User: How can a nanobody grip a surface where charged side chains sit among rings and other greasy groups? That is the problem on this DUF448 domain-containing protein from Corynebacterium.

Target sequence: MRTCIATRQVLPEKVLLRCVASHRPDGTVVILPDPRRRSPGRGAWISPTVDAWETAVSRRAFSRALRVPADADPGPVRDYIGHIGRDHPRQAERTEH

Starting nanobody: EVQLVESGGGLVQPGGSLRLSCAASGRTDDIYLMGWFRQAPGKGRELVASIFHFGDITYYPDSVEGRFTISRDNAKRMVYLQMNSLRAEDTAVYYCAAKAYGRYRDGYDYWGQGTQVTVSS

Predicted complex (target, then binder):
Amino acid sequence: MRTCIATRQVLPEKVLLRCVASHRPDGTVVILPDPRRRSPGRGAWISPTVDAWETAVSRRAFSRALRVPADADPGPVRDYIGHIGRDHPRQAERTEH
Amino acid sequence: EVQLVESGGGLVQPGGSLRLSCAASGRTDDIYLMGWFRQAPGKGRELVASIFHFGDITYYPDSVEGRFTISRDNAKRMVYLQMNSLRAEDTAVYYCAAKAYGRYRDGYDYWGQGTQVTVSS
């Protein structure tokens, strides 16, 4: 069980998207989706919807949960959510074969 | 500041294969998402494959799932679209597109000029 940073609802991990911070060489911080949950470090958990993403951005919930600057870029998370929300039930992640 | 150039289009019979290439140049360090789109005459632009540079996460719509494969070669700044089992409805102009960090907007930031794919007997 994890708390969604946007809605504050406690939900099973399987219905939430884990996100992590990534520090780029130029000193900027980006927020990346971690659907396979393999990235080390602090995670933020969010319902995988555009509405939840917009709420998290407006409330600065990513920066608070991940303890990163408020100007950290959450765009990659939105793009990932958009892919899985385009009526494609299969994962948008690489599959092992 | 980023230029994308597609190649590999052409005429192919139904059931055939083509491999499209997209060469990226310029300031590519900030690119995290590459996609292939297609547009048939009189229709809107449709995403047919995308790849995130973090973790090589890919996406395909149902119309091409199992037939198209996107891949990247970071050292060569190339993205490829392998198209197998081609059908007449795959006929379109195919565009490479890229998205950079630092934007909170829908859509892709950079676009190539397109390459024609025609599937016909």

Model: It has to cover the greasy patches without stranding the charges. The structures and outcomes here are all computed, with no lab measurement behind them. Numbering runs sequentially along each chain, not by an antibody scheme. Each step edits the baseline, the best design so far.

User: In CDR2, F52 rests on the target's helix at D79, Y80 and H83. Is F52P likely to gain or lose affinity?

Model: Likely to lose a great deal. No reliable pose emerges, probably because proline removes the broad ring and constrains the backbone.

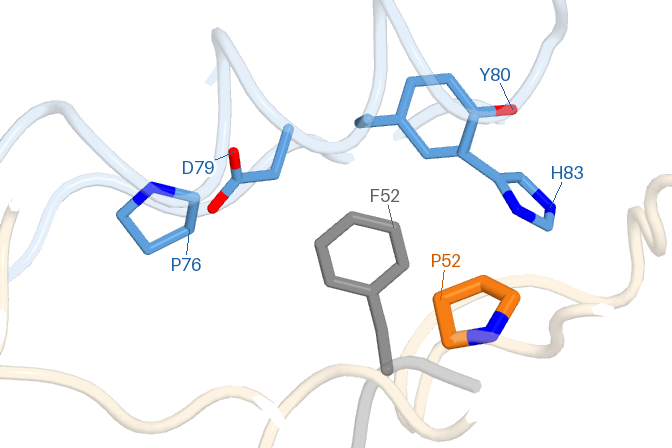
F52P near target P76, D79, Y80 and H83, with the old side chain gray, the new one orange and the target blue. Throughout, dashed lines are the polar contacts of just the one model drawn; the text counts only contacts that most of the models share.

User: D106 in CDR3 forms a salt bridge with target R78. Does D106P bind more tightly than the baseline?

Model: Yes, more tightly in the prediction, so it is kept. Proline makes no lasting contact, but the pose shifts and binder Y104 reaches target W53. A stiffer loop may outweigh the lost bridge.

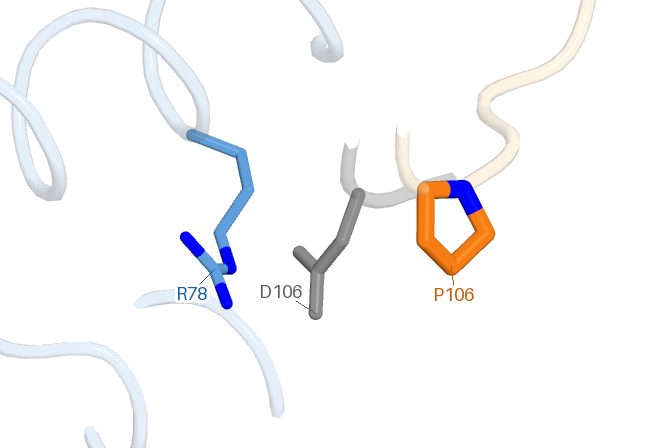
D106P beside target R78.

User: F54 in CDR2 lies against target L32, P33 and P76. Summarise the consequence of F54Y.

Model: Sharply reduced predicted binding. Tyrosine keeps only target L32, and binder L33 leaves target D79. This greasy patch probably accommodates a hydroxyl poorly.

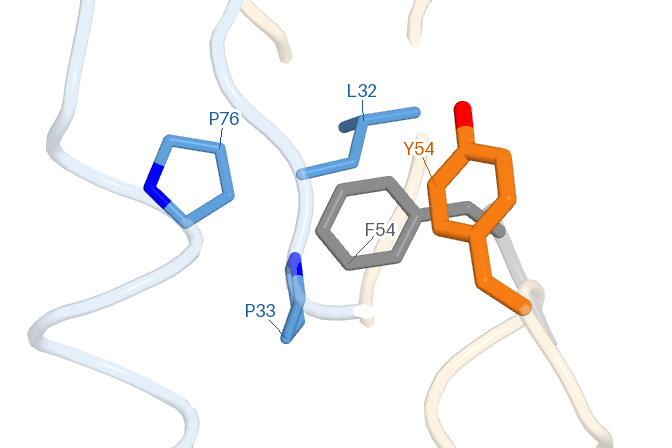
F54Y with target L32, P33 and P76.

User: Y104 in CDR3 now sits against target W53, G75 and R78. Assess Y104D.

Model: Likely to lose affinity. Aspartate finds no stable partner and the pose moves. Ring packing seems more useful here than a charge opposite to the arginine's.

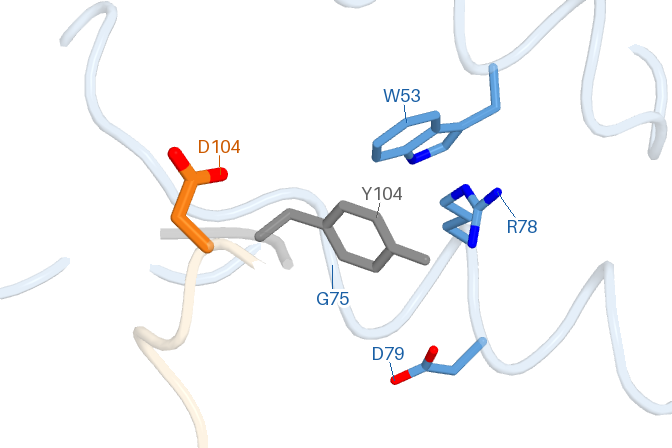
Y104D with target W53, G75, R78 and D79.

User: Binder P106 has no lasting target contact. Does P106G bind more tightly?

Model: No, less tightly, as modelled. Glycine makes no contact either, the pose shifts, and binder Y104 loses target R78. This fits the idea that proline braces the loop.

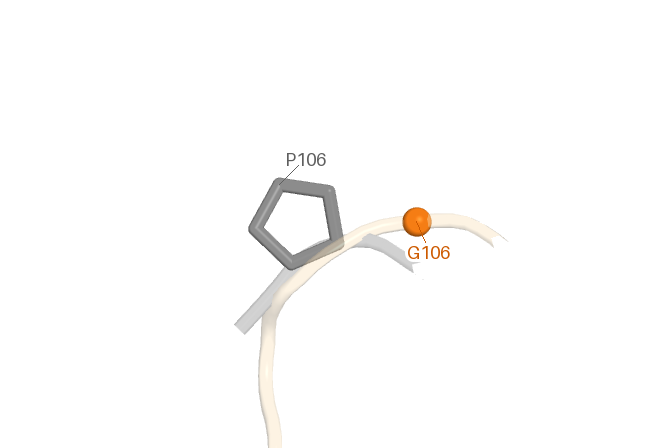
P106G, with no target residue close enough to draw.

User: Y59 in CDR2 leans on target H83 and R86. What does Y59Q do?

Model: It reduces predicted binding. In a shifted pose, glutamine hydrogen-bonds to the target's Y80 backbone and touches Y80 and I84, while binder F52 loses target H83. The new contacts apparently cannot replace a ring.

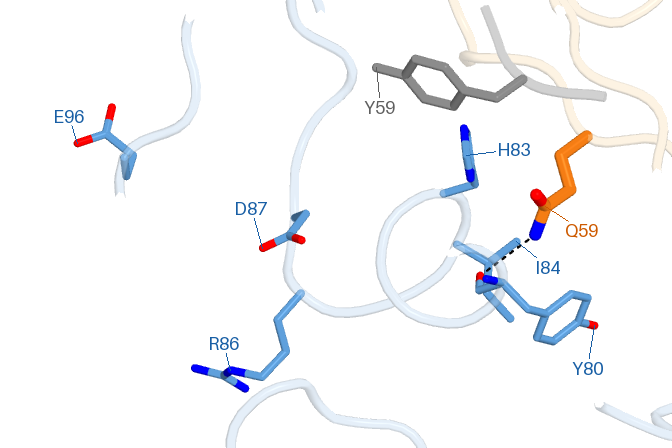
Y59Q near target Y80, H83, I84 and R86.

User: Y32 in CDR1 covers target P76 and D79, hydrogen-bonding to the latter. Gain or loss for Y32R?

Model: Likely a large loss, with no trustworthy pose. Arginine could pair with aspartate, but probably cannot reproduce the ring's fit against proline.

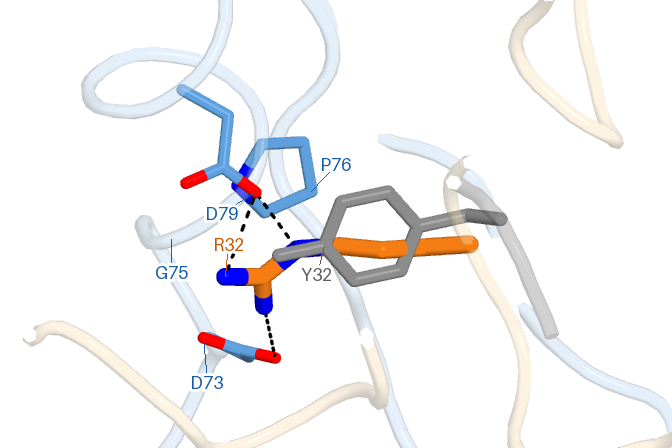
Y32R near target D73, G75, P76 and D79.

User: A100 in CDR3 makes no steady contact. Is A100K a tighter binder?

Model: Yes, it is predicted to be, and it joins D106P in the baseline. Lysine has no steady partner either, so contacts don't explain the gain.

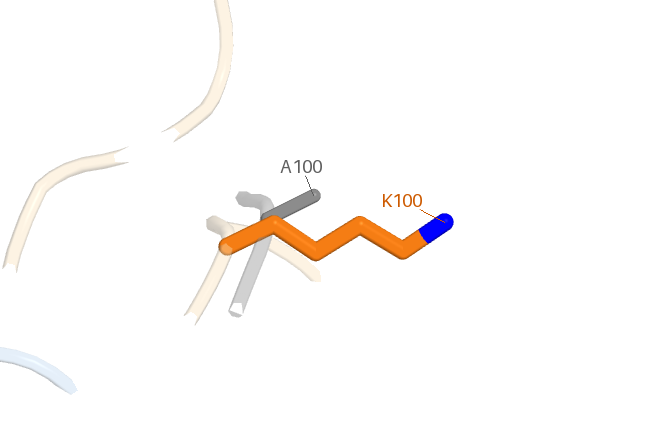
A100K, with no target residue within drawing range.

User: In CDR3, the G102 backbone hydrogen-bonds to target D73, and Y108 grazes target H83. Summarise G102Q with Y108L.

Model: Greatly reduced binding is expected. The pose shifts, glutamine only brushes target D73, and leucine has no stable contact. The loop may need glycine's flexibility, but neither edit can be blamed alone.

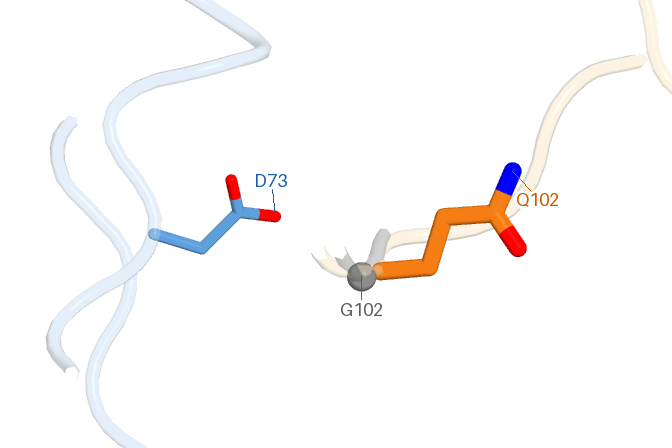
G102Q beside target D73.

User: L33 in CDR1 presses against target D79. Assess L33R.

Model: Likely to lose much affinity. Arginine forms a salt bridge with target D79 and a hydrogen bond to target H83, but binder K99 loses its own bridge to that aspartate, and binder Y104 leaves target W53. The two positive side chains may compete.

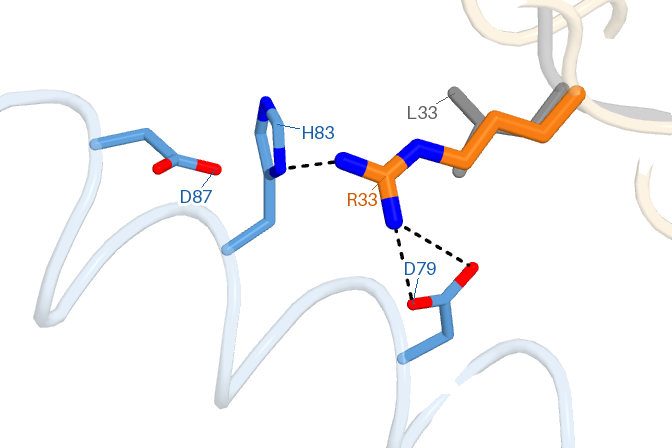
L33R with target D79, H83 and D87.

User: At that same contact with target D79, does L33I bind more tightly than the baseline?

Model: No, far less tightly by prediction. Isoleucine still touches the aspartate, but the pose moves. Together with the arginine result, this suggests that leucine's particular shape matters.

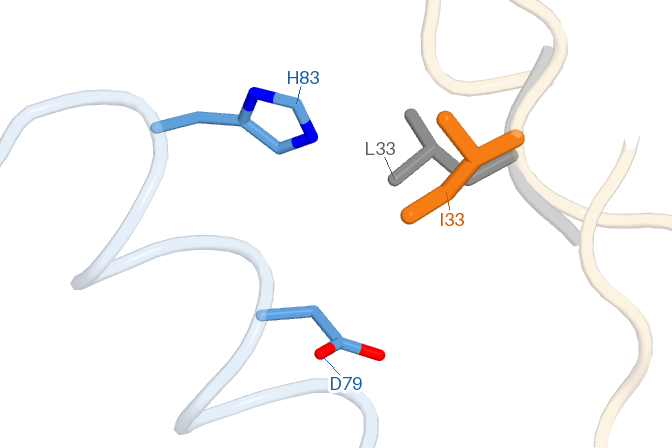
L33I with target D79 and H83.

User: Binder Y32 holds target P76 and D79, and binder Y104 meets target W53, G75 and R78. What follows from Y32R with Y104F?

Model: Much weaker predicted binding, with no dependable pose. Y32R did this alone earlier, so the pair reveals little about Y104F.

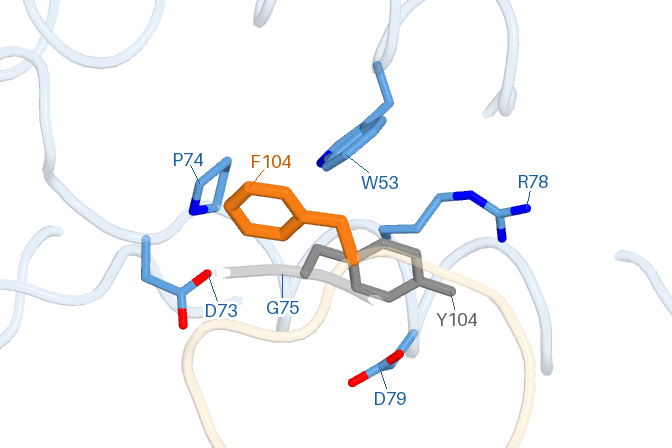
Y104F near target W53, G75, R78 and D79.

User: K99 in CDR3 lies against target D79 and forms a salt bridge with it. Gain or loss for K99N?

Model: Likely a large loss. Asparagine hydrogen-bonds to the aspartate, while binder Y104 leaves target W53 for D73 and P74. A short, neutral side chain seems a poor substitute for lysine's reach and charge.

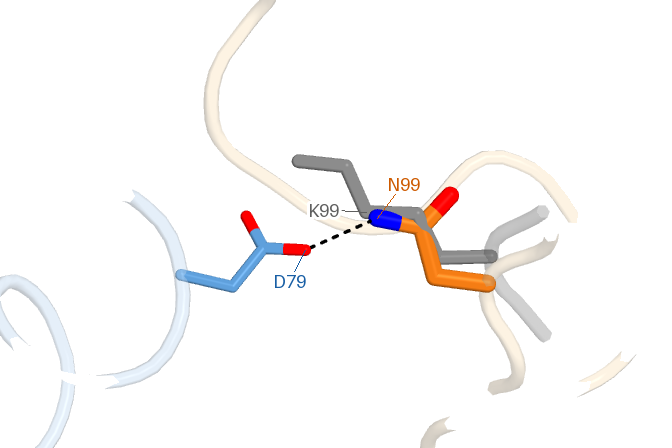
K99N beside target D79.

User: G107 in CDR3 has no regular target partner. Does G107D bind more tightly?

Model: No, about as tightly in the prediction, so the baseline stays. Aspartate also finds no partner, which may be why it is tolerated.

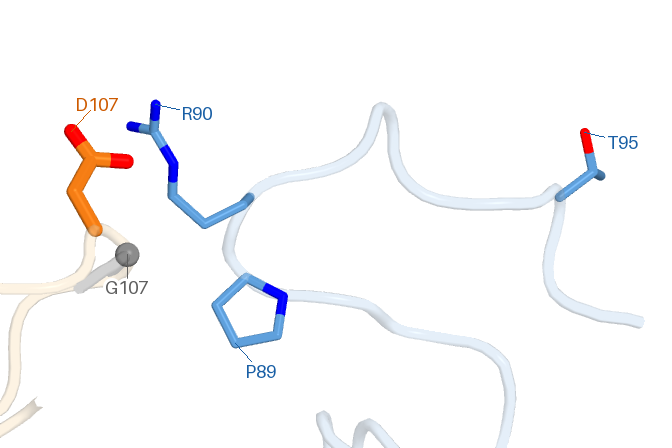
G107D near target P89, R90 and T95.

User: Summarise F52K with G107Q, changing both the ring on target D79, Y80 and H83 and that unengaged glycine.

Model: Severely reduced predicted binding, and no credible pose. Losing the ring is the likelier cause, given F52P and G107D, though this step doesn't separate the edits.

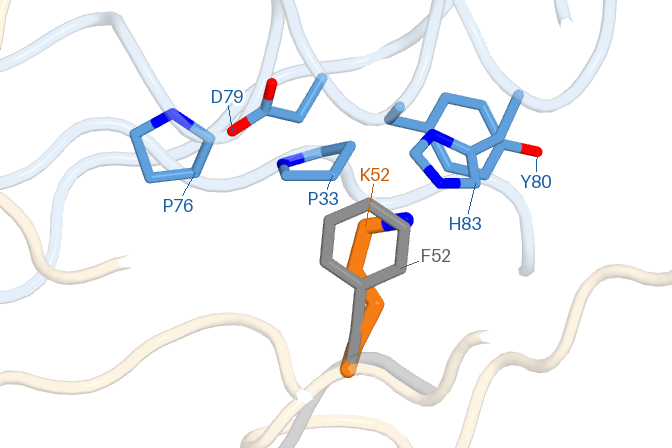
F52K, laid onto the earlier design's pose, near target D79, Y80 and H83.

User: In CDR2, H53 has no steady contact and Y59 touches target H83. Assess H53S with Y59F.

Model: Likely to gain affinity, and both are kept. Serine stays unengaged, while in a shifted pose phenylalanine meets target Y80, H83, I84, D87 and P89. Binder T58 gains hydrogen bonds to the target's R90 backbone, though binder G55 loses one to target R36. Shedding the hydroxyl may let the ring settle deeper, but the credit belongs to the pair.

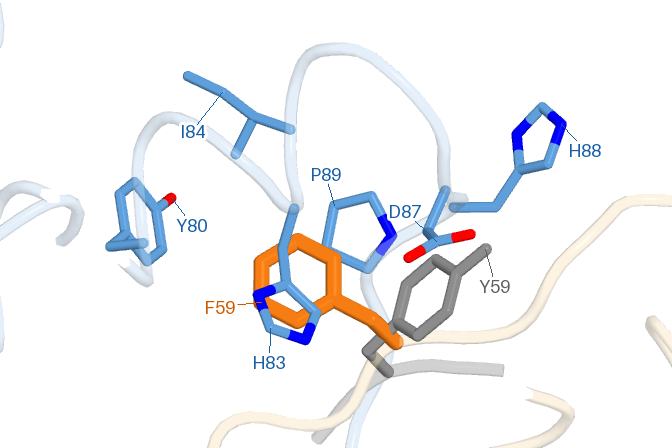
Y59F among target Y80, H83, I84, D87, H88 and P89.

User: With binder F59 nestled between target Y80, H83, I84, D87 and P89, does F59T bind more tightly?

Model: No, less tightly, as computed. The pose shifts and threonine retains only target H83. As with glutamine, the absence of a ring is the probable cost.

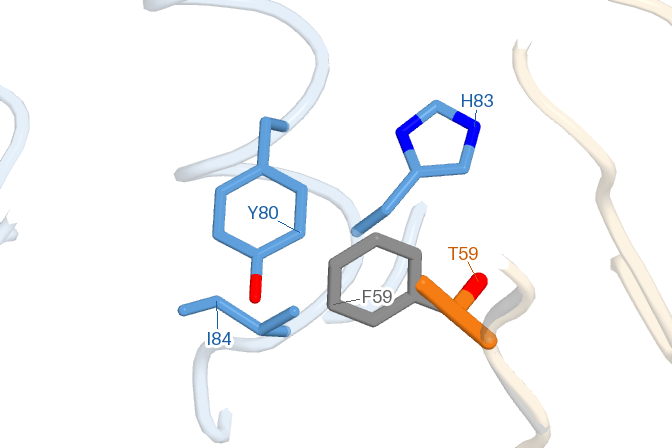
F59T with target Y80, H83 and I84, the old binder laid onto the new pose.

User: Which design comes out best?

Model: The one carrying H53S, Y59F, A100K and D106P. It is predicted to bind far better than the start, with a confidently modelled interface.

Its sequence: EVQLVESGGGLVQPGGSLRLSCAASGRTDDIYLMGWFRQAPGKGRELVASIFSFGDITFYPDSVEGRFTISRDNAKRMVYLQMNSLRAEDTAVYYCAAKKYGRYRPGYDYWGQGTQVTVSS

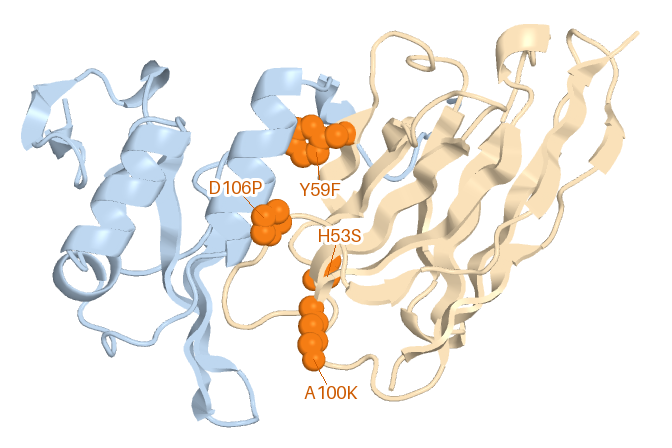
The final complex, with the target pale blue, the binder pale orange and the changed side chains as orange spheres.

User: What does this target want from a binder?

Model: The predictions favor aromatic cover along the target's helix from G75 to I84. The binder supplies Y32 over P76 and D79, F52 over D79, Y80 and H83, a ring at 59 beside H83, and Y104 against W53 and R78. Binder F54 suits the greasy patch at target L32, P33 and P76 better without a hydroxyl.

Around target D79, they favor lysine at binder position 99 for the salt bridge and leucine at 33 for shape. Away from direct contact, they prefer proline at 106 and lysine at 100. Avoid trading the interface rings for charged or small side chains, adding a second positive charge at 33, or loosening CDR3 with glycine at 106.